How can a small protein grip a helical surface where greasy side chains lie among charged ones? It must cover the hydrocarbon without burying a charge that has no partner. Here the target was a bacterial HTH arsR-type domain-containing protein, and the binder was a 66-residue minibinder.

Target sequence: MKEIIAIAKALSDENRVKALVLLCNREICVCQIVEFLKLAPSTVSKHMSILKAAGLVESRKDERWMYYRLAHKEVTPAVSDILNWLTSHLGKENGKGVCCGIPIPKSILEMKCPKKKS

Starting binder: GIDAKKLEKVLIKLGKRVLKDQGIKNIEEAKEEIKKTIKKEAKKTDNFVELFKAFVKLLEKIIEKN

Co-folded model of the target and the binder:
Amino acid sequence: MKEIIAIAKALSDENRVKALVLLCNREICVCQIVEFLKLAPSTVSKHMSILKAAGLVESRKDERWMYYRLAHKEVTPAVSDILNWLTSHLGKENGKGVCCGIPIPKSILEMKCPKKKS
Amino acid sequence: GIDAKKLEKVLIKLGKRVLKDQGIKNIEEAKEEIKKTIKKEAKKTDNFVELFKAFVKLLEKIIEKN
Repeated sequence: MKEIIAIAKALSDENRVKALVLLCNREICVCQIVEFLKLAPSTVSKHMSILKAAGLVESRKDERWMYYRLAHKEVTPAVSDILNWLTSHLGKENGKGVCCGIPIPKSILEMKCPKKKS
Repeated sequence: GIDAKKLEKVLIKLGKRVLKDQGIKNIEEAKEEIKKTIKKEAKKTDNFVELFKAFVKLLEKIIEKN
């Protein structure tokens, strides 16, 4: 019950849907998400936190940068149904650099977060 | 567009699961009402986000009544 409403609320924002689209079949650094959405980094971090809390994405921290991917470990049936819907549309377009009819610049896909010192 | 129909089916499935989890009496009638509501909202918009917003409102009504 709480899970399903949290998923629906997480997807009630165009930028969060775009971020999920960007994550299809790949792991994306937060800096790539910032560049794609053209939002403030703090705003992107809040969006990703909402998606993670809904169980739709997973994160890992590498040195000082957050990396995100679609949830794939122990996902619930509700998460699985939503992500299967999302990826079935995007799976046809991933090799073309397009997500939900939105072109993703190759420069963003090839972009890397700056490496930290040490 | 076409993707709205696939999403419609997923949302109907999830809405029916919420009803089951809530222990609603007359669950078959409630399932049909959810299906009708989601189909109606899907016809109003081609925007997935708007359909998710409508779905949130539907779920909130179900929870509020219980």

All structures were computed, and each mutation's effect was inferred from a model's assessment of the interface, not measured.

The binder's first and third helices lay across the target's N-terminal helix, which carried Ile4, Ala8 and Leu11, and a later helix bearing Asp81, Ile82 and Trp85. Each candidate was compared with the baseline, the best design up to that point.

The first candidate put glutamate in place of Lys53 and tryptophan in place of Phe55, both in the binder's third helix. Predicted binding was much weaker. Glutamate still touched target Ser12, but tryptophan kept only target Ala8, losing the phenylalanine's contact with Ile4. The larger ring may have fitted poorly, though the charge reversal could also have mattered.

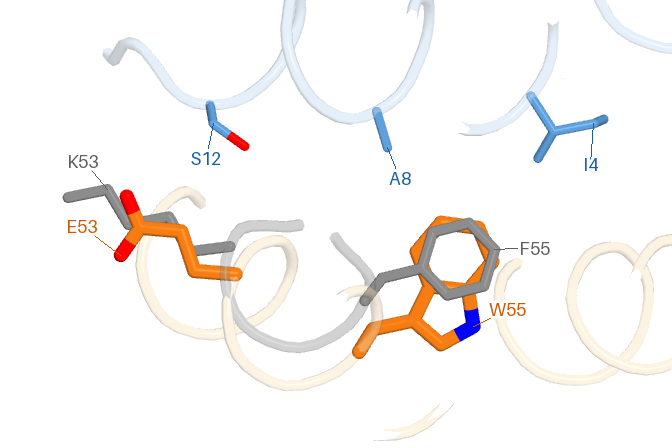
Tryptophan in place of Phe55 and glutamate in place of Lys53, with old side chains gray, new ones orange, and target Ile4, Ala8 and Ser12 blue. In every panel, a dashed line is a polar contact in that particular model; the discussion ignores those that don't recur across predictions.

Leucine in place of Ile2 and alanine in place of Asp3, at the start of the binder's first helix, were expected to enhance affinity. Leucine reached target His89, whereas isoleucine had made no lasting contact. Alanine gave up the aspartate's hydrogen bond to His89 but formed one through its backbone to target Trp85. Added packing or the removal of a charge could explain the gain. Both mutations entered the baseline.

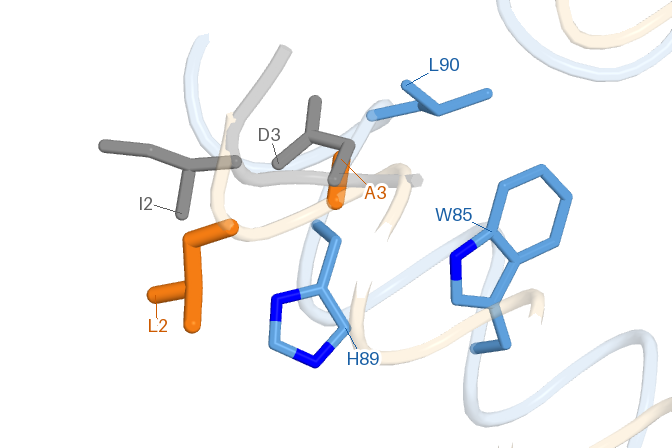
Leucine in place of Ile2 and alanine in place of Asp3, near target Trp85, His89 and Leu90.

With methionine in place of Val10 in the first helix and isoleucine in place of Val49 in the third, the modelled interaction got weaker. Methionine extended beyond target Asp81 to Ile82 and Trp85, and isoleucine added target Val17 and Cys99 to its contacts with Ser12, Asp13 and Glu14. Other contacts slipped, so the extra bulk may have displaced its neighbors.

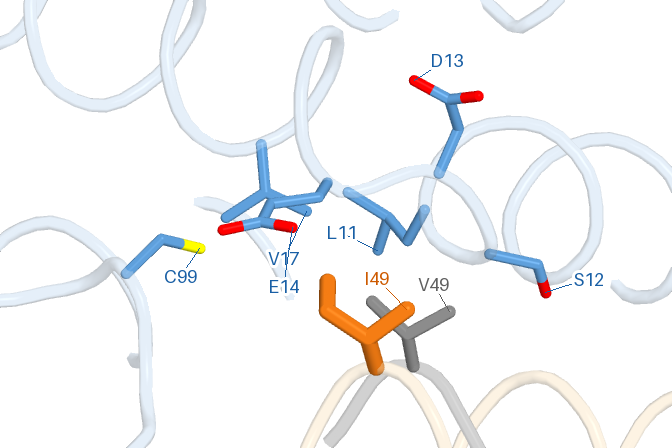
Isoleucine in place of Val49, near target Ser12, Asp13, Glu14, Val17 and Cys99.

Phenylalanine in place of Leu59 and lysine in place of Glu60, late in the third helix, were predicted to diminish binding. The ring kept target Ile5 but lost Ile4. Glutamate had formed a salt bridge with target Lys9, while lysine found no stable partner, perhaps because like charges repel.

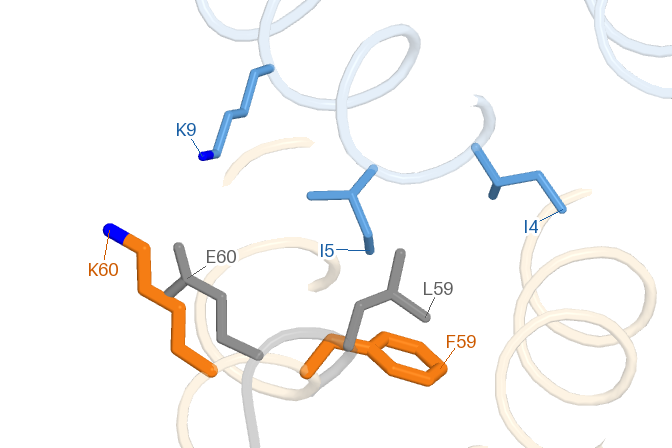
Phenylalanine in place of Leu59 and lysine in place of Glu60, near target Ile4, Ile5 and Lys9.

Next came valine in place of Leu7 and arginine in place of Asp21, both in the first helix. Predicted binding was far weaker. Valine still met target Trp85, and arginine made a salt bridge to target Glu3 where aspartate had only grazed Met1. However, binder Leu14 and Phe55 both lost target Ile4, suggesting a shift in packing that the new ion pair could not offset.

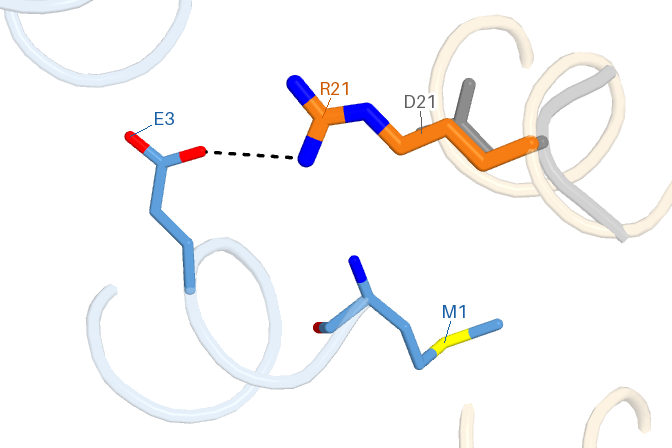
Arginine in place of Asp21, near target Met1 and Glu3.

Valine in place of Leu59 and asparagine in place of Glu60 left predicted binding about the same. Valine held target Ile5 without Ile4, and asparagine gave up the salt bridge to target Lys9. Both lost contacts thus seemed dispensable, pointing to bulk or positive charge as the earlier trouble at these positions. The baseline stayed, as it did after every tie.

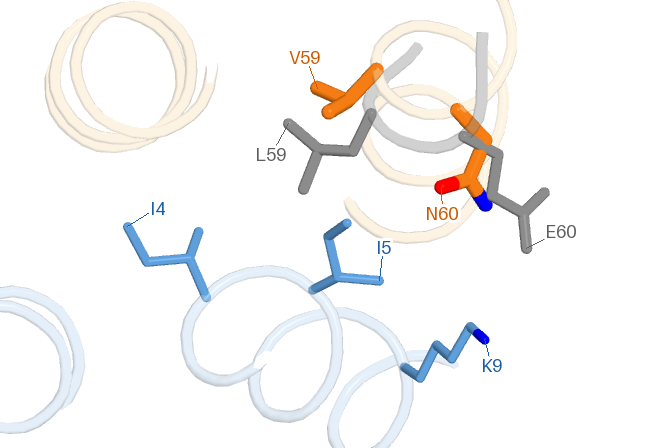
Valine in place of Leu59 and asparagine in place of Glu60, near target Ile4, Ile5 and Lys9.

Aspartate in place of Phe48 and valine in place of Ile63, at opposite ends of the third helix, hardly changed expected affinity. Aspartate kept target Trp85 but lost Leu90, and valine preserved the contact with target Met1. Tolerance of a charge suggested that position 48 lay at the interface's rim, within reach of water.

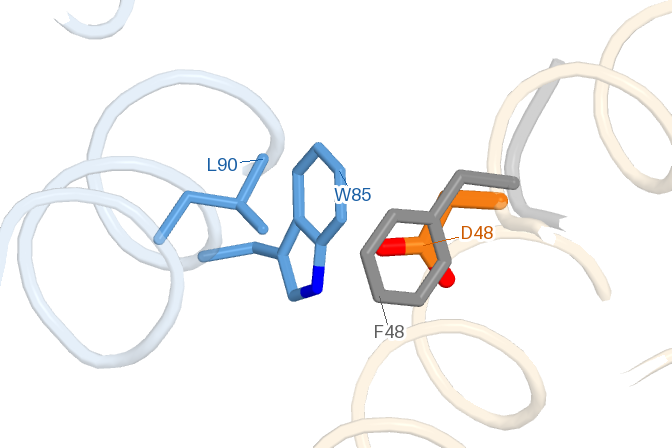
Aspartate in place of Phe48, near target Trp85 and Leu90.

With alanine in place of Lys6 in the first helix and serine in place of Lys53 in the third, the modelled interaction held steady. Alanine still touched target His89, and serine replaced packing against target Ser12 with a backbone hydrogen bond. Neither lysine's charge appeared essential.

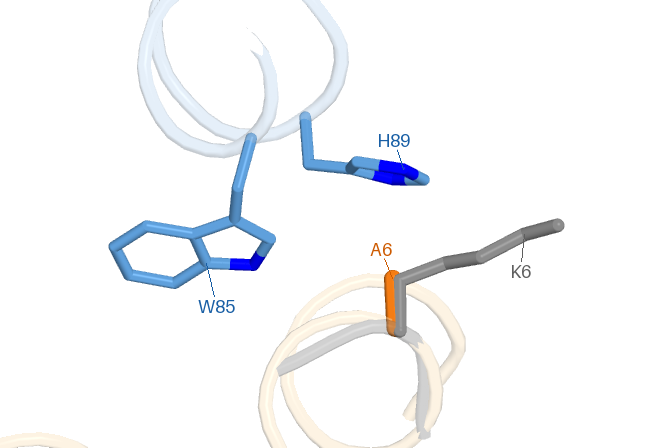
Alanine in place of Lys6, near target Trp85 and His89.

Isoleucine in place of Phe48 and tyrosine in place of Phe52, a turn apart in the third helix, made little difference to predicted binding. Isoleucine kept target Trp85 and traded Leu90 for Val17. Tyrosine retained the phenylalanine's contacts with target Leu11, Ile82 and Trp85, adding Ala8 and Ser12. An aromatic ring therefore still spanned both target helices.

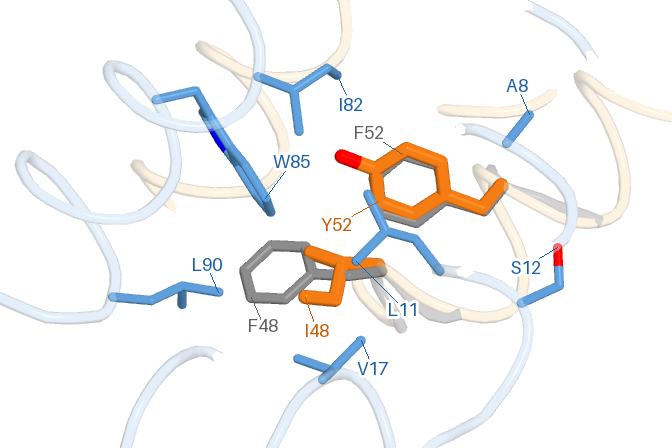
Isoleucine in place of Phe48 and tyrosine in place of Phe52, near target Leu11, Val17, Ile82 and Trp85.

Arginine in place of Lys13 in the first helix and isoleucine in place of Leu59 in the third left expected affinity essentially unchanged. Arginine preserved the positive charge and the salt bridge to target Asp81. Isoleucine, like valine before it, rested on target Ile5 and released Ile4.

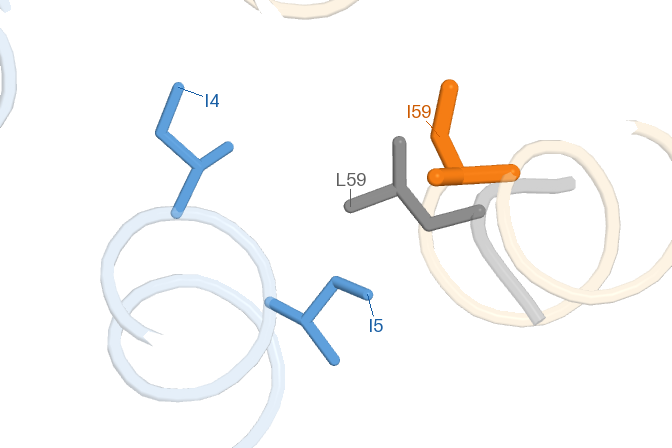
Isoleucine in place of Leu59, near target Ile4 and Ile5.

Serine in place of Ala3 and phenylalanine in place of Leu59 were predicted to diminish binding sharply. Serine touched target His89, but the backbone hydrogen bond to target Trp85 disappeared. The ring held neither target Ile4 nor Ile5. Both ends of the interface may have loosened.

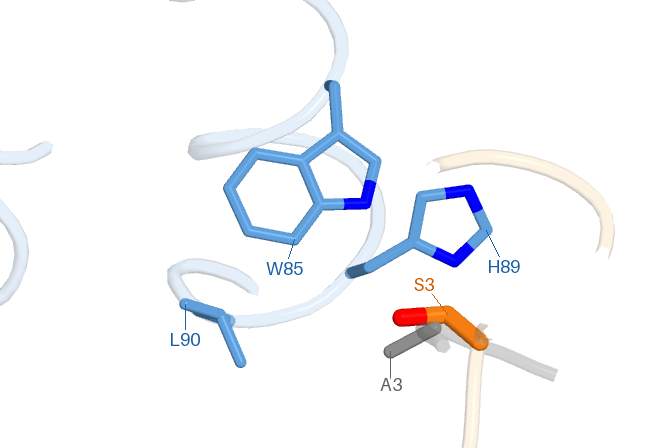
Serine in place of Ala3, near target Trp85, His89 and Leu90.

With lysine in place of Val10 and arginine in place of Leu14, midway along the first helix, the modelled interaction got much weaker. The model could not place this binder reliably, so its contacts were unknown. Valine had lain against target Asp81, and leucine against target Ile4, Ala78 and Ile82. Burying a charge in that nonpolar patch was probably costly.

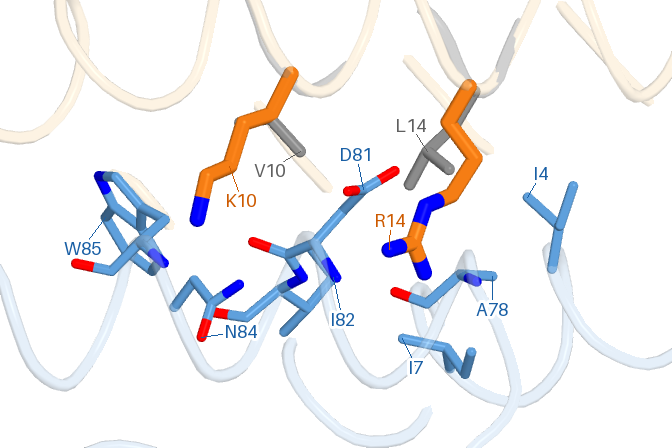
Lysine in place of Val10 and arginine in place of Leu14, overlaid on the baseline's pose near target Ile4, Ala78, Asp81 and Ile82.

Isoleucine in place of Val49 and asparagine in place of Phe52 were expected to reduce affinity. Isoleucine lost target Asp13. Asparagine hydrogen-bonded to target Ser12 and the backbone of Ala8, and kept Leu11, but no longer reached Ile82 or Trp85. Polar bonds apparently made a poor substitute for the ring's packing.

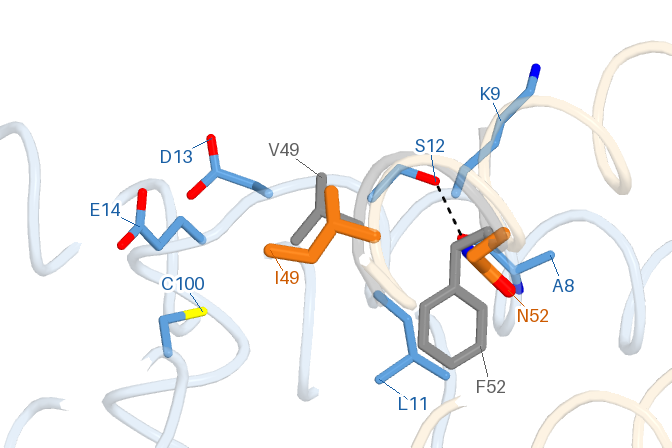
Isoleucine in place of Val49 and asparagine in place of Phe52, near target Ala8, Leu11, Ser12 and Asp13.

Asparagine in place of Phe52 was then paired with valine in place of Glu60, and predicted binding was far weaker. Asparagine touched only target Leu11. Valine lost target Ile5 and Lys9, and neighboring binder Leu59 also came away, suggesting a wider loosening of the third helix.

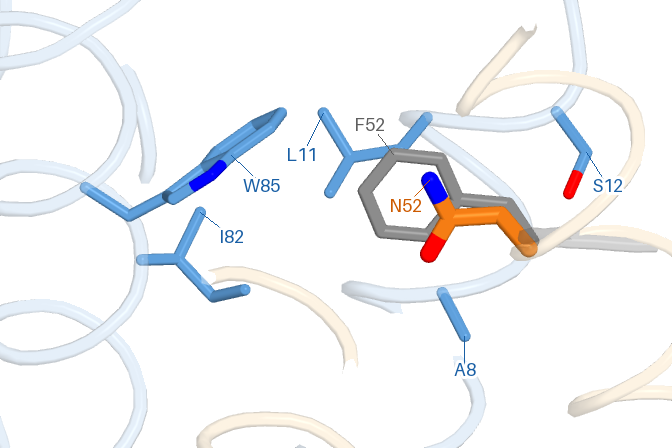
Asparagine in place of Phe52, near target Leu11, Ile82 and Trp85.

Glutamine in place of Leu2 and valine in place of Phe55 were expected to reduce affinity greatly. No dependable arrangement of the complex emerged. Leucine had covered target His89, and phenylalanine had covered target Ile4 and Ala8. Valine may have left a hollow, although the polar glutamine could have contributed too.

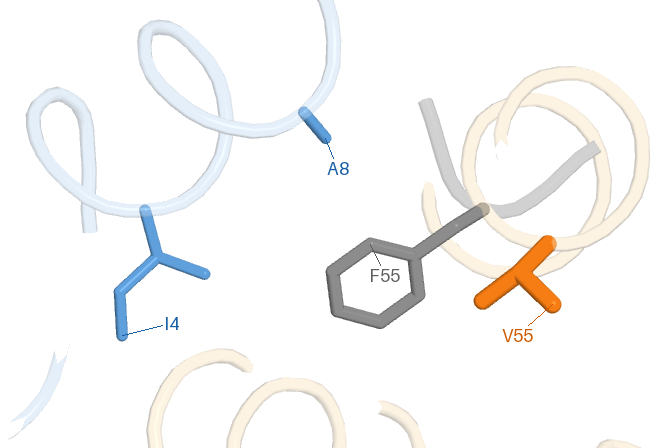
Valine in place of Phe55, near target Ile4 and Ala8.

With aspartate in place of Lys13 and leucine in place of Phe52, the modelled interaction weakened greatly. Aspartate set a negative charge near target Asp81, and the salt bridge vanished. Leucine kept target Leu11 but lost Ile82 and Trp85, hinting that position 52 needed reach as well as hydrophobicity.

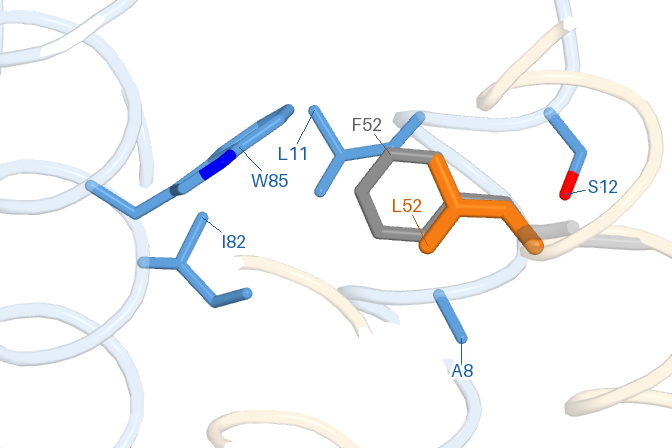
Leucine in place of Phe52, near target Leu11, Ile82 and Trp85.

Tyrosine in place of Ala3 and phenylalanine in place of Glu60 made predicted binding much weaker. The binder's placement was too uncertain to read new contacts. Alanine's backbone had bonded to target Trp85, a close approach that a large ring might obstruct, while phenylalanine could not replace the ion pair with target Lys9.

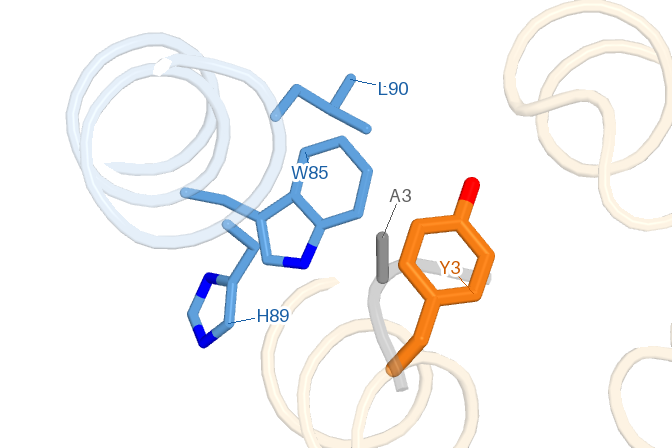
Tyrosine in place of Ala3, near target Trp85, His89 and Leu90.

Glutamate in place of Gln22, late in the first helix, and alanine in place of Val49 were predicted to boost binding. Glutamate still touched target Met1, and alanine still met target Ser12, Asp13 and Glu14. Nearby, binder Phe48 gained target Val98 and Cys99. The smaller side chain may have let the third helix settle closer, though glutamate's share could not be separated. Both mutations were kept.

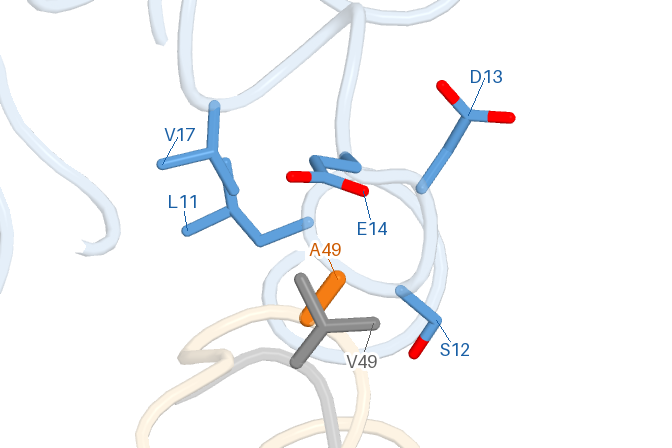
Alanine in place of Val49, near target Ser12, Asp13 and Glu14.

This candidate was the best overall. It differed from the start by Leu2, Ala3, Glu22 and Ala49, with stronger predicted binding and a confidently modelled interface.

Final binder: GLAAKKLEKVLIKLGKRVLKDEGIKNIEEAKEEIKKTIKKEAKKTDNFAELFKAFVKLLEKIIEKN

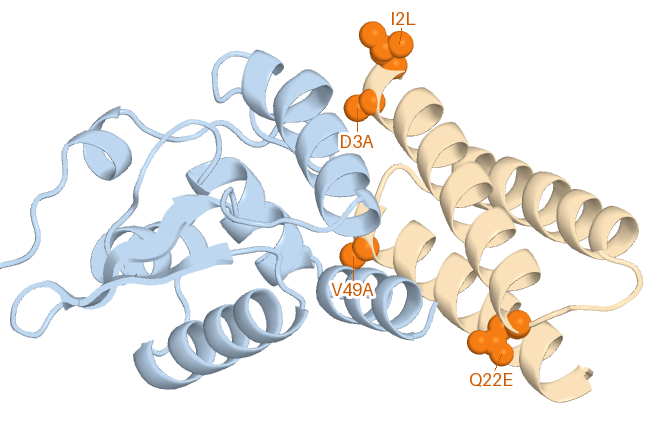
The final complex, with the target pale blue, the binder pale orange, and side chains that differ from the start as orange spheres.

Because mutations came in pairs, lessons about single positions remained inferences. The predictions favored a nonpolar core: an aromatic ring at binder position 52 spanning target Leu11, Ile82 and Trp85, phenylalanine at 55 over target Ile4 and Ala8, and aliphatic Leu7, Val10 and Leu14 along the binder's first helix. Around it, they favored alanine at binder positions 3 and 49, leucine at 2, an aliphatic side chain at 59, and a positive charge at 13 facing target Asp81. Binder positions 6, 48 and 63 appeared more forgiving. The changes to avoid, on these predictions, were charges at 10 and 14, loss of the ring at 52, resizing at 55, and added bulk at 3, 49 or 59.